The target is a bacterial DUF6916 domain-containing protein.

Target sequence: MTLDTLSPGAFSECIGQTFRLHLDPLGWVEAELIDVTPAGSRTVEAARAVGRREPFSIVLRAPGDRLAPQRTYTLENERLGRLDVFLVPIGPDALGMRYEAVFG

Starting nanobody binder, numbered sequentially along the chain: QVQLVESGGGLVQAGGSLRLSCAVSGRTSDDVVYGWFRQAPGKEREFVAGIYVAFDYTYVADSAKGRFTISRDNAKNSVYLQMDSLKPEDTALYYCAAFDPERGSLFSYRDAYEYWGQGTQVTVSS

Predicted complex (target, then binder):
Amino acid sequence: MTLDTLSPGAFSECIGQTFRLHLDPLGWVEAELIDVTPAGSRTVEAARAVGRREPFSIVLRAPGDRLAPQRTYTLENERLGRLDVFLVPIGPDALGMRYEAVFG
Amino acid sequence: QVQLVESGGGLVQAGGSLRLSCAVSGRTSDDVVYGWFRQAPGKEREFVAGIYVAFDYTYVADSAKGRFTISRDNAKNSVYLQMDSLKPEDTALYYCAAFDPERGSLFSYRDAYEYWGQGTQVTVSS
């Protein structure tokens, strides 16, 4: 499974599930998928007009003692397998630090 | 090049408070982690608290949770450790440290920290 073939529907089925985020040199750290947000209809229509996948974003939450700076990380999930995903820190909530990935 | 200078240490009675300061020079990027570590005689340096500046996101070690608060002041380019309810076990040389988080890490991962201050002594009398 590649990033180009993933859909917001596939991720939405994994909301609340654990993803493992590889933090070199610490190894795998658990993070929770907490949100999947489709792009607005104009943005989706523009992507389809040029043959691109439907754009969307996801949000992961990691434990508060971890930090993942903005860069590409390996994620792993039982359903979706192993993915290389660009994550951007977008600020903490009460349960940990949140990271966003944008697809498309 | 980041340079760190700690101040604010001293002698305080148990139950008292101190505020440590870390003056930062040579770097102003918000994509930075600052940490406070401490070292008691005969022990290794241990993590106390850290802050990921870009998001004002902090983490405090269990031994200090609820008693210590890390913060920063961008206008003064300074990082602070507010220490309340001090105990004799808090007696140590306290260090400010920093690293550029190019990789994932823990706040407490000492080997990630690239820059260290000289330390400021905190002594808590019983």
């Amino acid at each position: 499974m590649t990033l180009d073939t993933l859909s917001p529907g596939a991720f939405s089925e994994c909301i609340g599930q654990t993803f493992r985020l590889h933090l070199d040199p610490l190894g795998w750290v658990e993070a929770e998928l907490i949100d999947v947000t489709p792009a607005g209809s104009r943005t989706v229509e523009a992507a389809r007009a040029v043959g691109r996948r439907e754009p969307f974003s996801i949000v992961l939450r990691a434990p508060g003692d971890r930090l993942a700076p903005q860069r590409t990380y390996t994620l792993e999930n039982e359903r979706l397998g192993r993915l290389d995903v660009f994550l951007v820190p977008i600020g903490p909530d009460a349960l940990g630090m949140r990271y966003e990935a944008v697809f498309g | 090049q980041v340079q760190l200078v700690e101040s604010g240490g001293g002698l305080v009675q148990a139950g008292g408070s101190l505020r440590l300061s870390c003056a930062v020079s040579g770097r102003t990027s918000d994509d930075v982690v600052y940490g406070w570590f401490r070292q008691a005689p005969g022990k290794e340096r241990e993590f106390v608290a850290g802050i990921y500046v870009a998001f004002d996101y902090t983490y405090v070690a269990d031994s200090a949770k609820g008693r210590f608060t890390i913060s920063r002041d961008n206008a003064k380019n300074s990082v602070y450790l507010q220490m309340d309810s001090l105990k004799p076990e808090d007696t140590a040389l306290y260090y400010c440290a920093a690293f550029d988080p190019e990789r994932g890490s823990l706040f407490s991962y000492r080997d990630a920290y690239e820059y260290w201050g000289q330390g400021t002594q905190v002594t808590v009398s019983s």

All structures and binding effects here are computed predictions, not measurements.

Q: With the starting design as the template, which predicted bin fits F55L, R103E and Y109F together: stronger binder, weaker binder or no change?

A: Much weaker binder. In the template, binder Phe55 in CDR2 rests on target Pro89, Ile90, Gly91 and Met97. In CDR3, Arg103 forms a salt bridge with target Asp24, and Tyr109 touches target Pro25. The mutant has no reliable pose, but Glu103 plausibly turns an attraction into a repulsion.

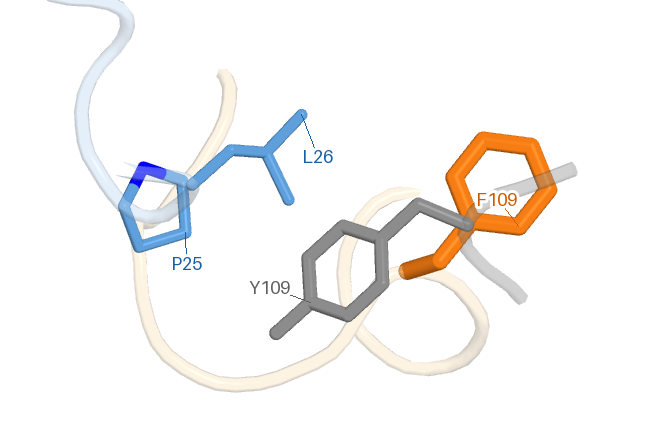
Y109F, overlaid on the template's pose near target Pro25 and Leu26, with the old side chain gray, the new one orange and target residues blue. Here and below, any dashes link polar atoms that lie close in one sampled model; the text follows the consensus of the predictions, so the two can differ.

Q: Is the F55L, P101E mutant predicted to bind more strongly than the template?

A: No, weaker. Binder Pro101 in CDR3 only grazes target Pro69, and the mutant's placement is uncertain. Leucine may cover the target's Pro89 strand less well than a flat ring, or losing proline may loosen the loop.

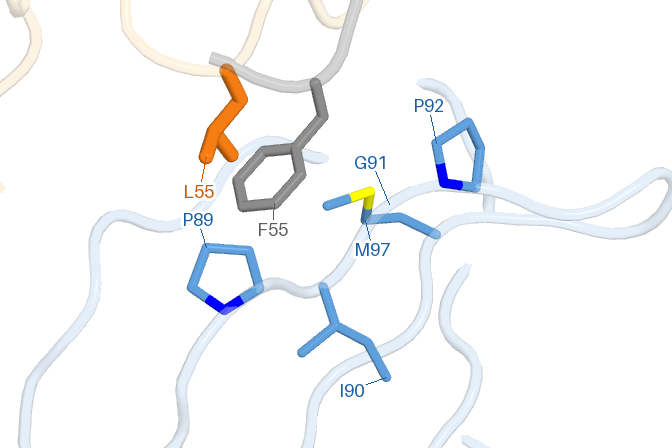
F55L beside target Pro89, Ile90, Gly91 and Met97.

Q: What's the predicted binding outcome of G104M with S105Y?

A: A large reduction. Binder Gly104 lightly brushes target residues including Leu23, Asp24 and Leu67, while Ser105 makes a backbone hydrogen bond with target Leu67. No dependable pose emerges, perhaps because two long side chains crowd this close approach.

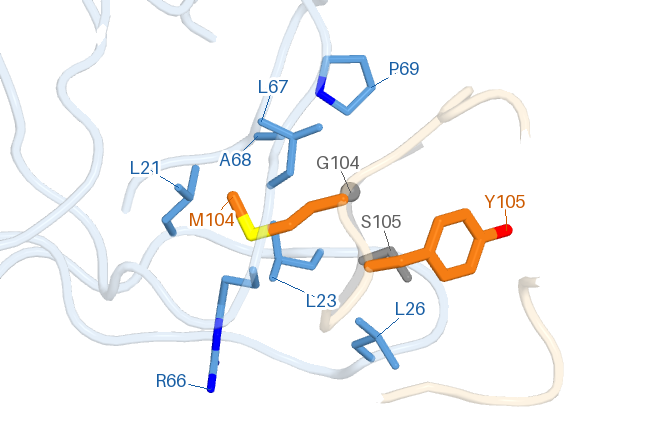
G104M and S105Y near target Leu23, Leu26 and Leu67.

Q: How does the R103L, S105V mutant stack up against the template on predicted binding?

A: Far behind it, with no trustworthy pose. Leucine cannot reproduce binder Arg103's salt bridge to target Asp24. Valine could in principle keep the backbone bond to target Leu67, so its share of the loss is unclear.

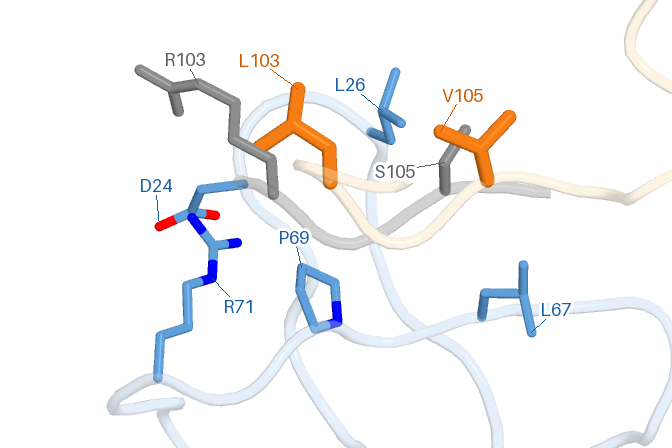
S105V and R103L near target Asp24, Leu67 and Arg71.

Q: Is predicted binding lower or higher after F55W and R103F?

A: Much lower, and the docking is uncertain. The binder again gives up its charge pair with target Asp24, and tryptophan may be too broad for Phe55's place on the target strand.

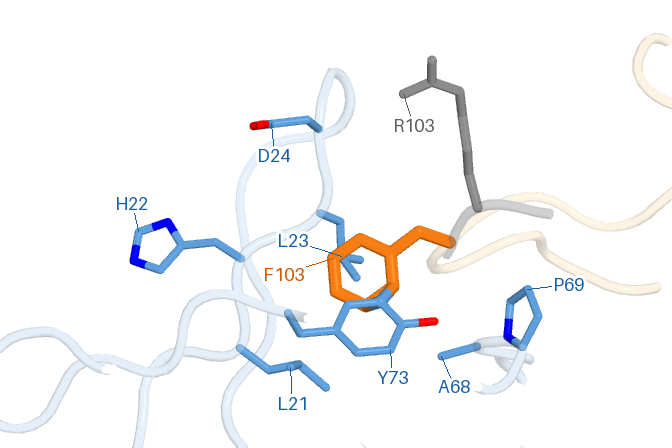
R103F near target Leu23, Asp24 and Pro69.

Q: Do P101L and R103H give a predicted stronger binder, a weaker one or no change?

A: A far weaker binder, without a settled pose. Histidine is shorter than arginine and mostly neutral, making it a poor salt-bridge partner for target Asp24. Replacing binder Pro101, next to target Pro69, may also relax CDR3.

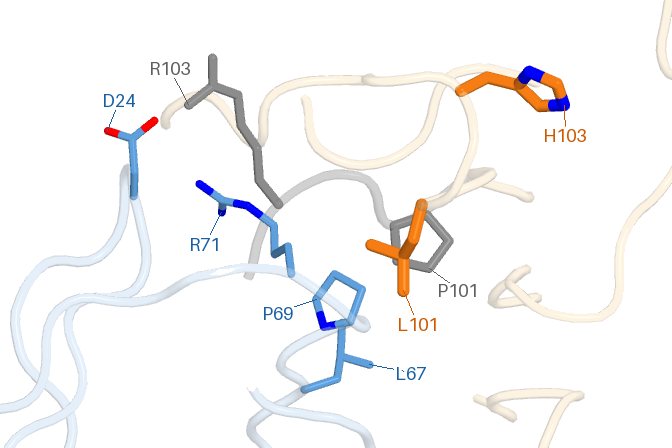
R103H and P101L, overlaid on the template's pose near target Asp24 and Pro69.

Q: Is the F99V, G104A, S105I mutant a stronger predicted binder than the template?

A: Yes, stronger. In CDR3, Val99 gives up Phe99's contact with target Leu67, but Ala104 now packs against that leucine. Ile105 keeps the backbone bond to it and adds contacts with target Pro25, Leu26 and Pro69, while binder Tyr52 reaches target Met97.

A methyl group and a branched side chain seem to suit this nonpolar patch, although no single substitution can take the credit. This mutant becomes the template.

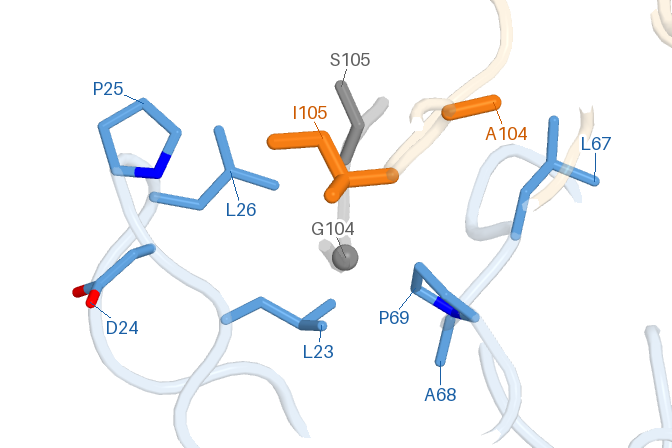
S105I and G104A among target Pro25, Leu26, Leu67 and Pro69.

Q: What binding outcome is expected from A104L with F107R?

A: A large reduction, with no reliable pose. Binder Phe107 in CDR3 lies against target Asp65 and Leu67 and bonds to the Asp65 backbone. Arginine might look a good partner for aspartate, but it sacrifices the ring's packing. Leucine may also overfill Ala104's space by target Leu67.

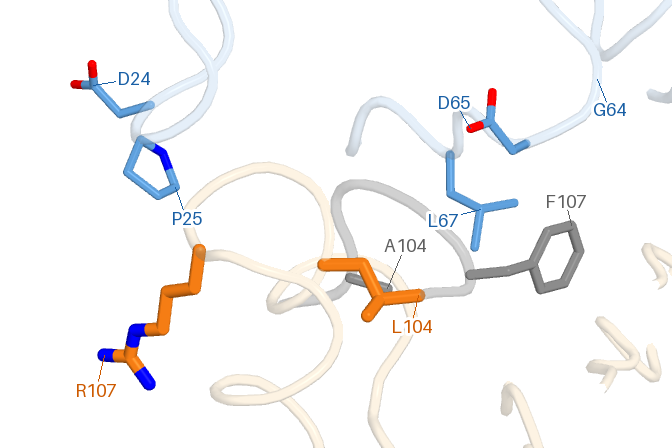
A104L and F107R, overlaid on the template's pose near target Asp65 and Leu67.

Q: Where does the F55M, A104F mutant stand against the template in predicted binding?

A: Behind it. Binder Phe55 spans target Pro89 through Pro92 plus Met97, whereas Met55 keeps only Pro89. Phe104 meets target Leu26 instead of Leu67. Binder Val33, Tyr52 and Tyr57 each lose a contact, and binder Arg103 comes near the like-charged target Arg71. The binder appears to shift into a poorer fit.

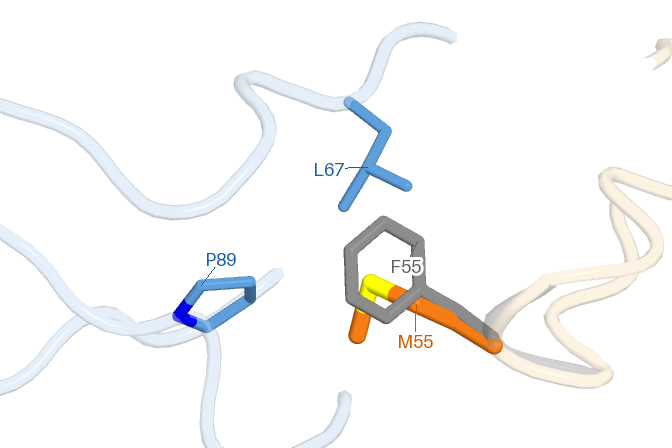
F55M near target Leu67 and Pro89, with the old binder overlaid on the new pose.

Q: Is modelled binding lower or higher after Y57F, F107D and Y109W?

A: Much lower, with the pose unresolved. Binder Tyr57 in CDR2 hydrogen-bonds to the backbones of target Gly64 and Met97, and phenylalanine lacks the hydroxyl for that. Asp107 would put a negative charge beside target Asp65, and Trp109 adds bulk by target Pro25. Any of these could contribute.

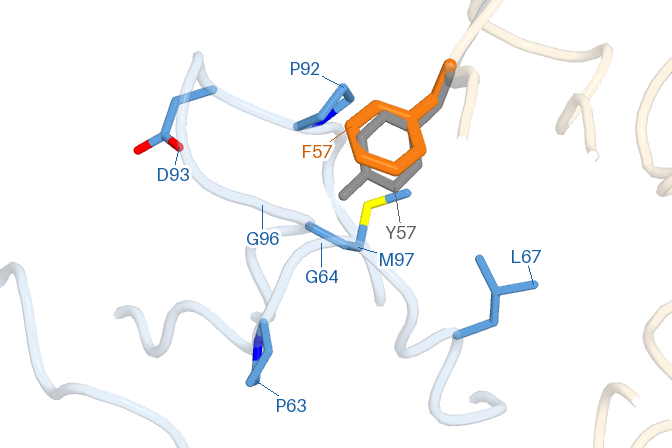
Y57F, overlaid on the template's pose near target Gly64, Pro92 and Met97.

Q: Which predicted bin fits D100S with R103Y: stronger, weaker or unchanged?

A: Stronger binder. In this template, binder Arg103 no longer holds a steady contact, so there is no salt bridge to lose. Tyr103 packs against target Arg71, where an aromatic ring plausibly suits better than another positive charge. Binder position 100 makes no lasting contact as either residue.

Binder Ala104 gains target Leu23 and Ala68, and Phe107 gains target Arg66, while Val33 loses target Leu67 and both Tyr52 and Phe55 lose target Met97. The pair is carried into the template.

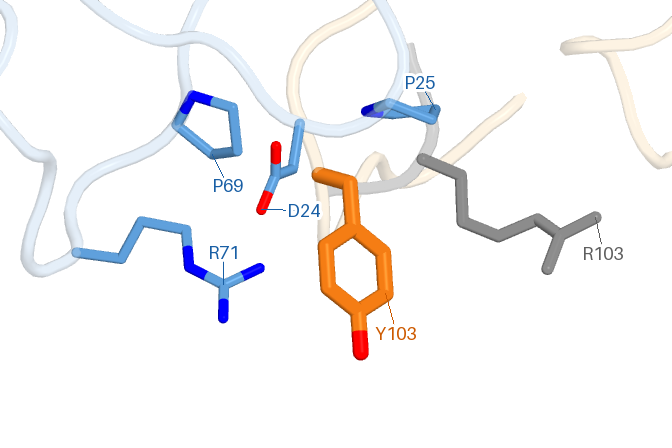
R103Y near target Asp24 and Arg71, with the old binder overlaid on the new pose.

Q: Is the Y52K, A104R, I105F mutant expected to bind more strongly than the template?

A: No, far weaker, and it cannot be placed with confidence. Binder Tyr52 in CDR2 leans on target Leu67, and Ala104 on target Leu23 and Ala68, so two charges would land on nonpolar surface. Phe105 may also be too bulky beside the backbone bond to target Leu67.

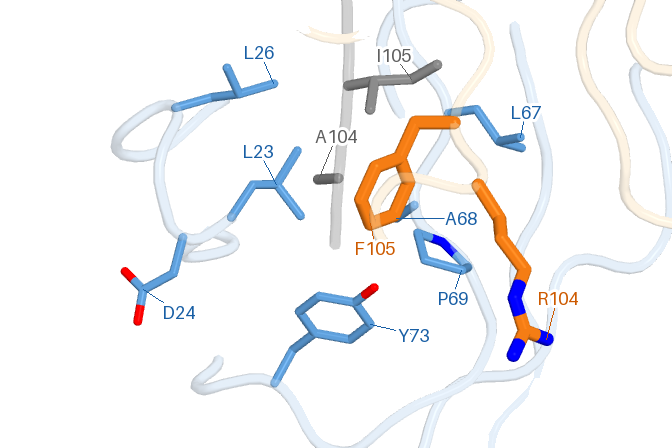
A104R and I105F, overlaid on the template's pose near target Leu23, Leu67 and Ala68.

Q: What's the computed binding outcome of Y103W, A104I and F107V?

A: A large reduction, though most contacts survive. Binder Trp103 stays on target Arg71, and Ile104 keeps target Leu23 and Ala68 while adding Tyr73. Val107 retains the backbone bond to target Asp65 but trades Arg66 for Leu67, and binder Leu106 loses target Leu26. These modest shifts do not explain so large a drop.

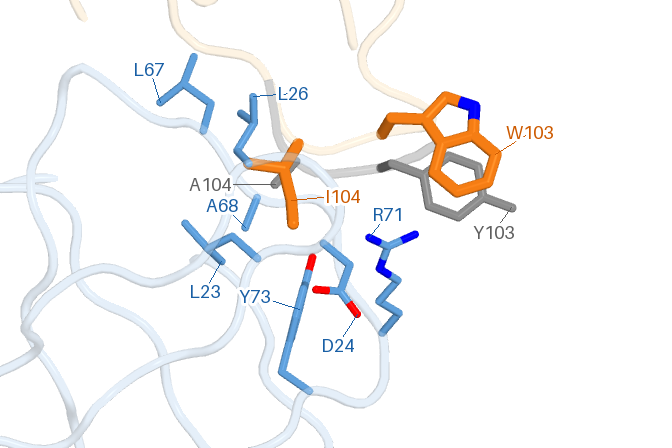
A104I and Y103W near target Leu23, Ala68, Arg71 and Tyr73.

Q: How does the D30S, Y103R, A104G mutant compare with the template on predicted binding?

A: Behind it. Binder Arg103 restores the salt bridge to target Asp24 and touches Pro25, and Gly104 bonds to the Asp24 backbone. Lost are the ring on target Arg71 and the methyl on target Leu23 and Ala68, which may be worth more than those polar bonds. Binder position 30 in CDR1 has no steady contact before or after.

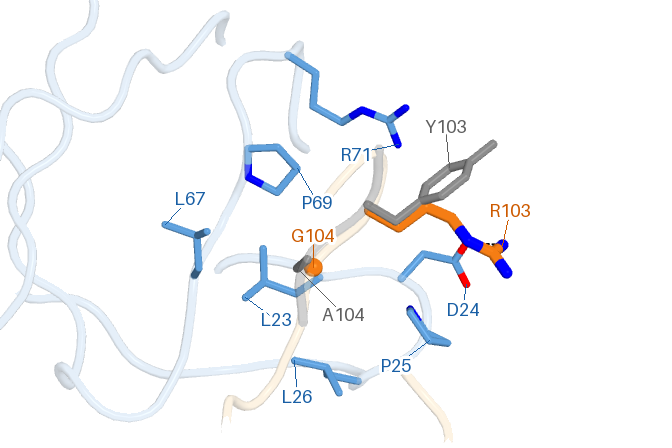
A104G and Y103R near target Leu23, Asp24, Pro25 and Arg71.

Q: Is expected binding lower or higher after Y52M and F55H?

A: Lower. Binder Met52 keeps target Leu67 and adds Pro89. His55 hydrogen-bonds to the target's Pro89 backbone and packs on Ile90, Gly91 and Met97, but leaves Pro92. Binder Val33, Tyr103 and Ala104 gain contacts, while Phe107 loses target Arg66. The contacts offer no clear explanation, though histidine may be too polar for this strand.

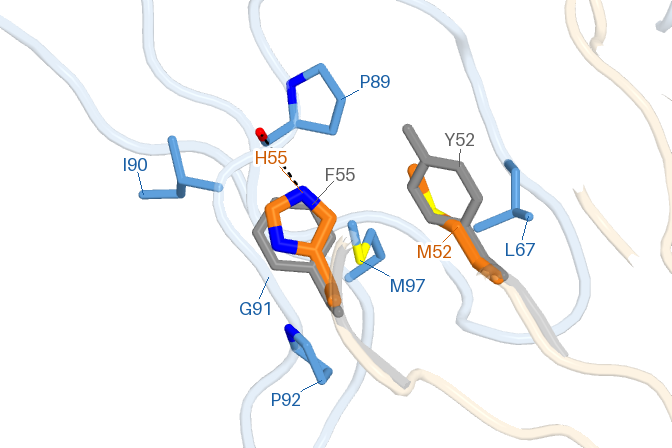
F55H and Y52M near target Leu67, Pro89, Ile90 and Met97.

Q: Do Y103R and F107N make a predicted stronger binder, a weaker one or no change?

A: A much weaker binder, with no dependable pose. The binder loses both the ring against target Arg71 and the ring over target Asp65 and Arg66. Small, polar asparagine probably cannot cover that loop as phenylalanine does.

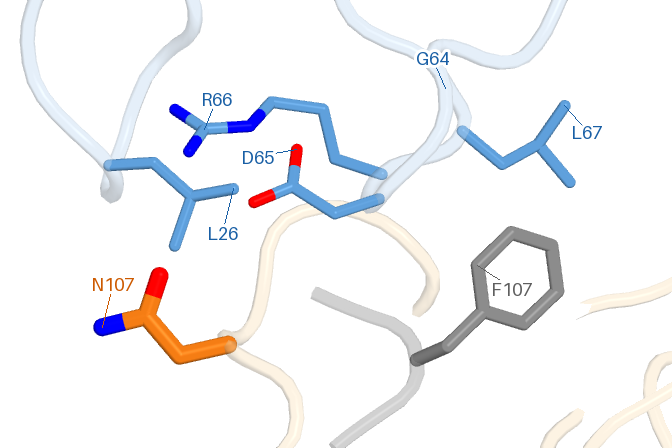
F107N, overlaid on the template's pose near target Asp65, Arg66 and Leu67.

Q: Is the F55W, Y103T, F107T mutant a stronger predicted binder than the template?

A: No, far weaker, and its docking is uncertain. Threonines would offer much less surface than the binder's rings against target Arg71, Asp65 and Arg66, while Trp55 may fit poorly along target Pro89 to Pro92.

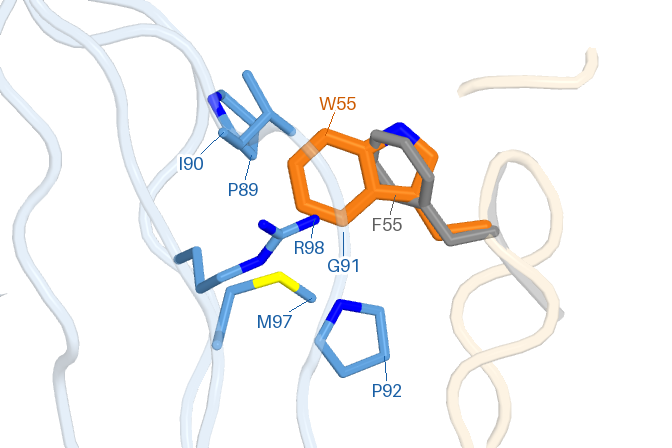
F55W, overlaid on the template's pose along target Pro89 to Pro92.

Q: What's the predicted binding outcome of Y59L with Y109D?

A: An improvement. Binder Leu59 in CDR2 packs on target Asp65 just as tyrosine does, and binder position 109 makes no steady contact either way. The one addition is binder Phe107 meeting target Leu67 again, so the contacts say little about the gain. Both substitutions are kept.

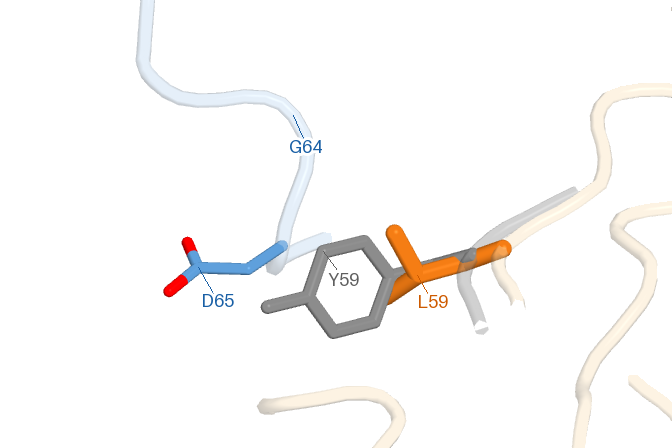
Y59L beside target Gly64 and Asp65.

The best design overall carries Y59L, F99V, D100S, R103Y, G104A, S105I and Y109D. It has a confidently modelled interface and is predicted to bind far better than the starting nanobody.

Final sequence: QVQLVESGGGLVQAGGSLRLSCAVSGRTSDDVVYGWFRQAPGKEREFVAGIYVAFDYTLVADSAKGRFTISRDNAKNSVYLQMDSLKPEDTALYYCAAVSPEYAILFSDRDAYEYWGQGTQVTVSS

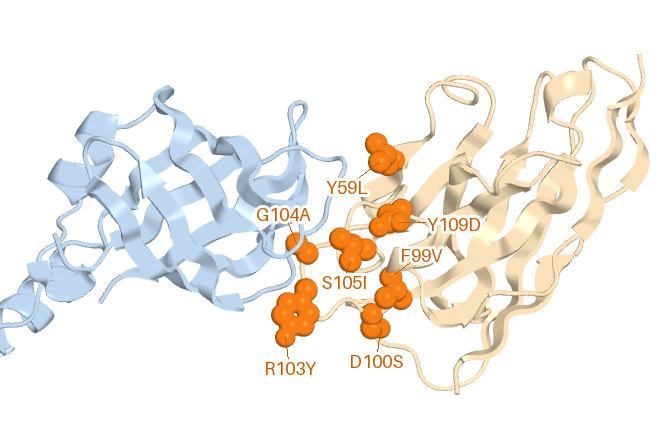
The final complex, with the target pale blue, the binder pale orange and side chains that differ from the start as orange spheres.

The predictions favor a binder whose CDR3 pairs backbone to backbone with the target loop, through Ile105 to target Leu67 and Phe107 to target Asp65. Around that pairing they favor a small alanine at 104 against target Leu23, Leu26 and Ala68, Leu106 on target Leu26, Asp65 and Arg66, and the Phe107 ring across the loop. Binder Tyr103 lies on target Arg71, which also hydrogen-bonds with the backbone of binder Glu102. The salt bridge to target Asp24 appears dispensable once this packing is in place.

In CDR2, they favor Tyr52 on target Leu67, Phe55 along target Pro89 to Pro92, Tyr57 bonded to the target's Gly64 backbone, and Leu59 on target Asp65.

Because substitutions always come in groups, the cautions are inferences. The predictions disfavor replacing binder Phe55 or Phe107, putting anything larger than alanine at 104 or an aromatic ring at 105, and placing charges against the target's nonpolar patches.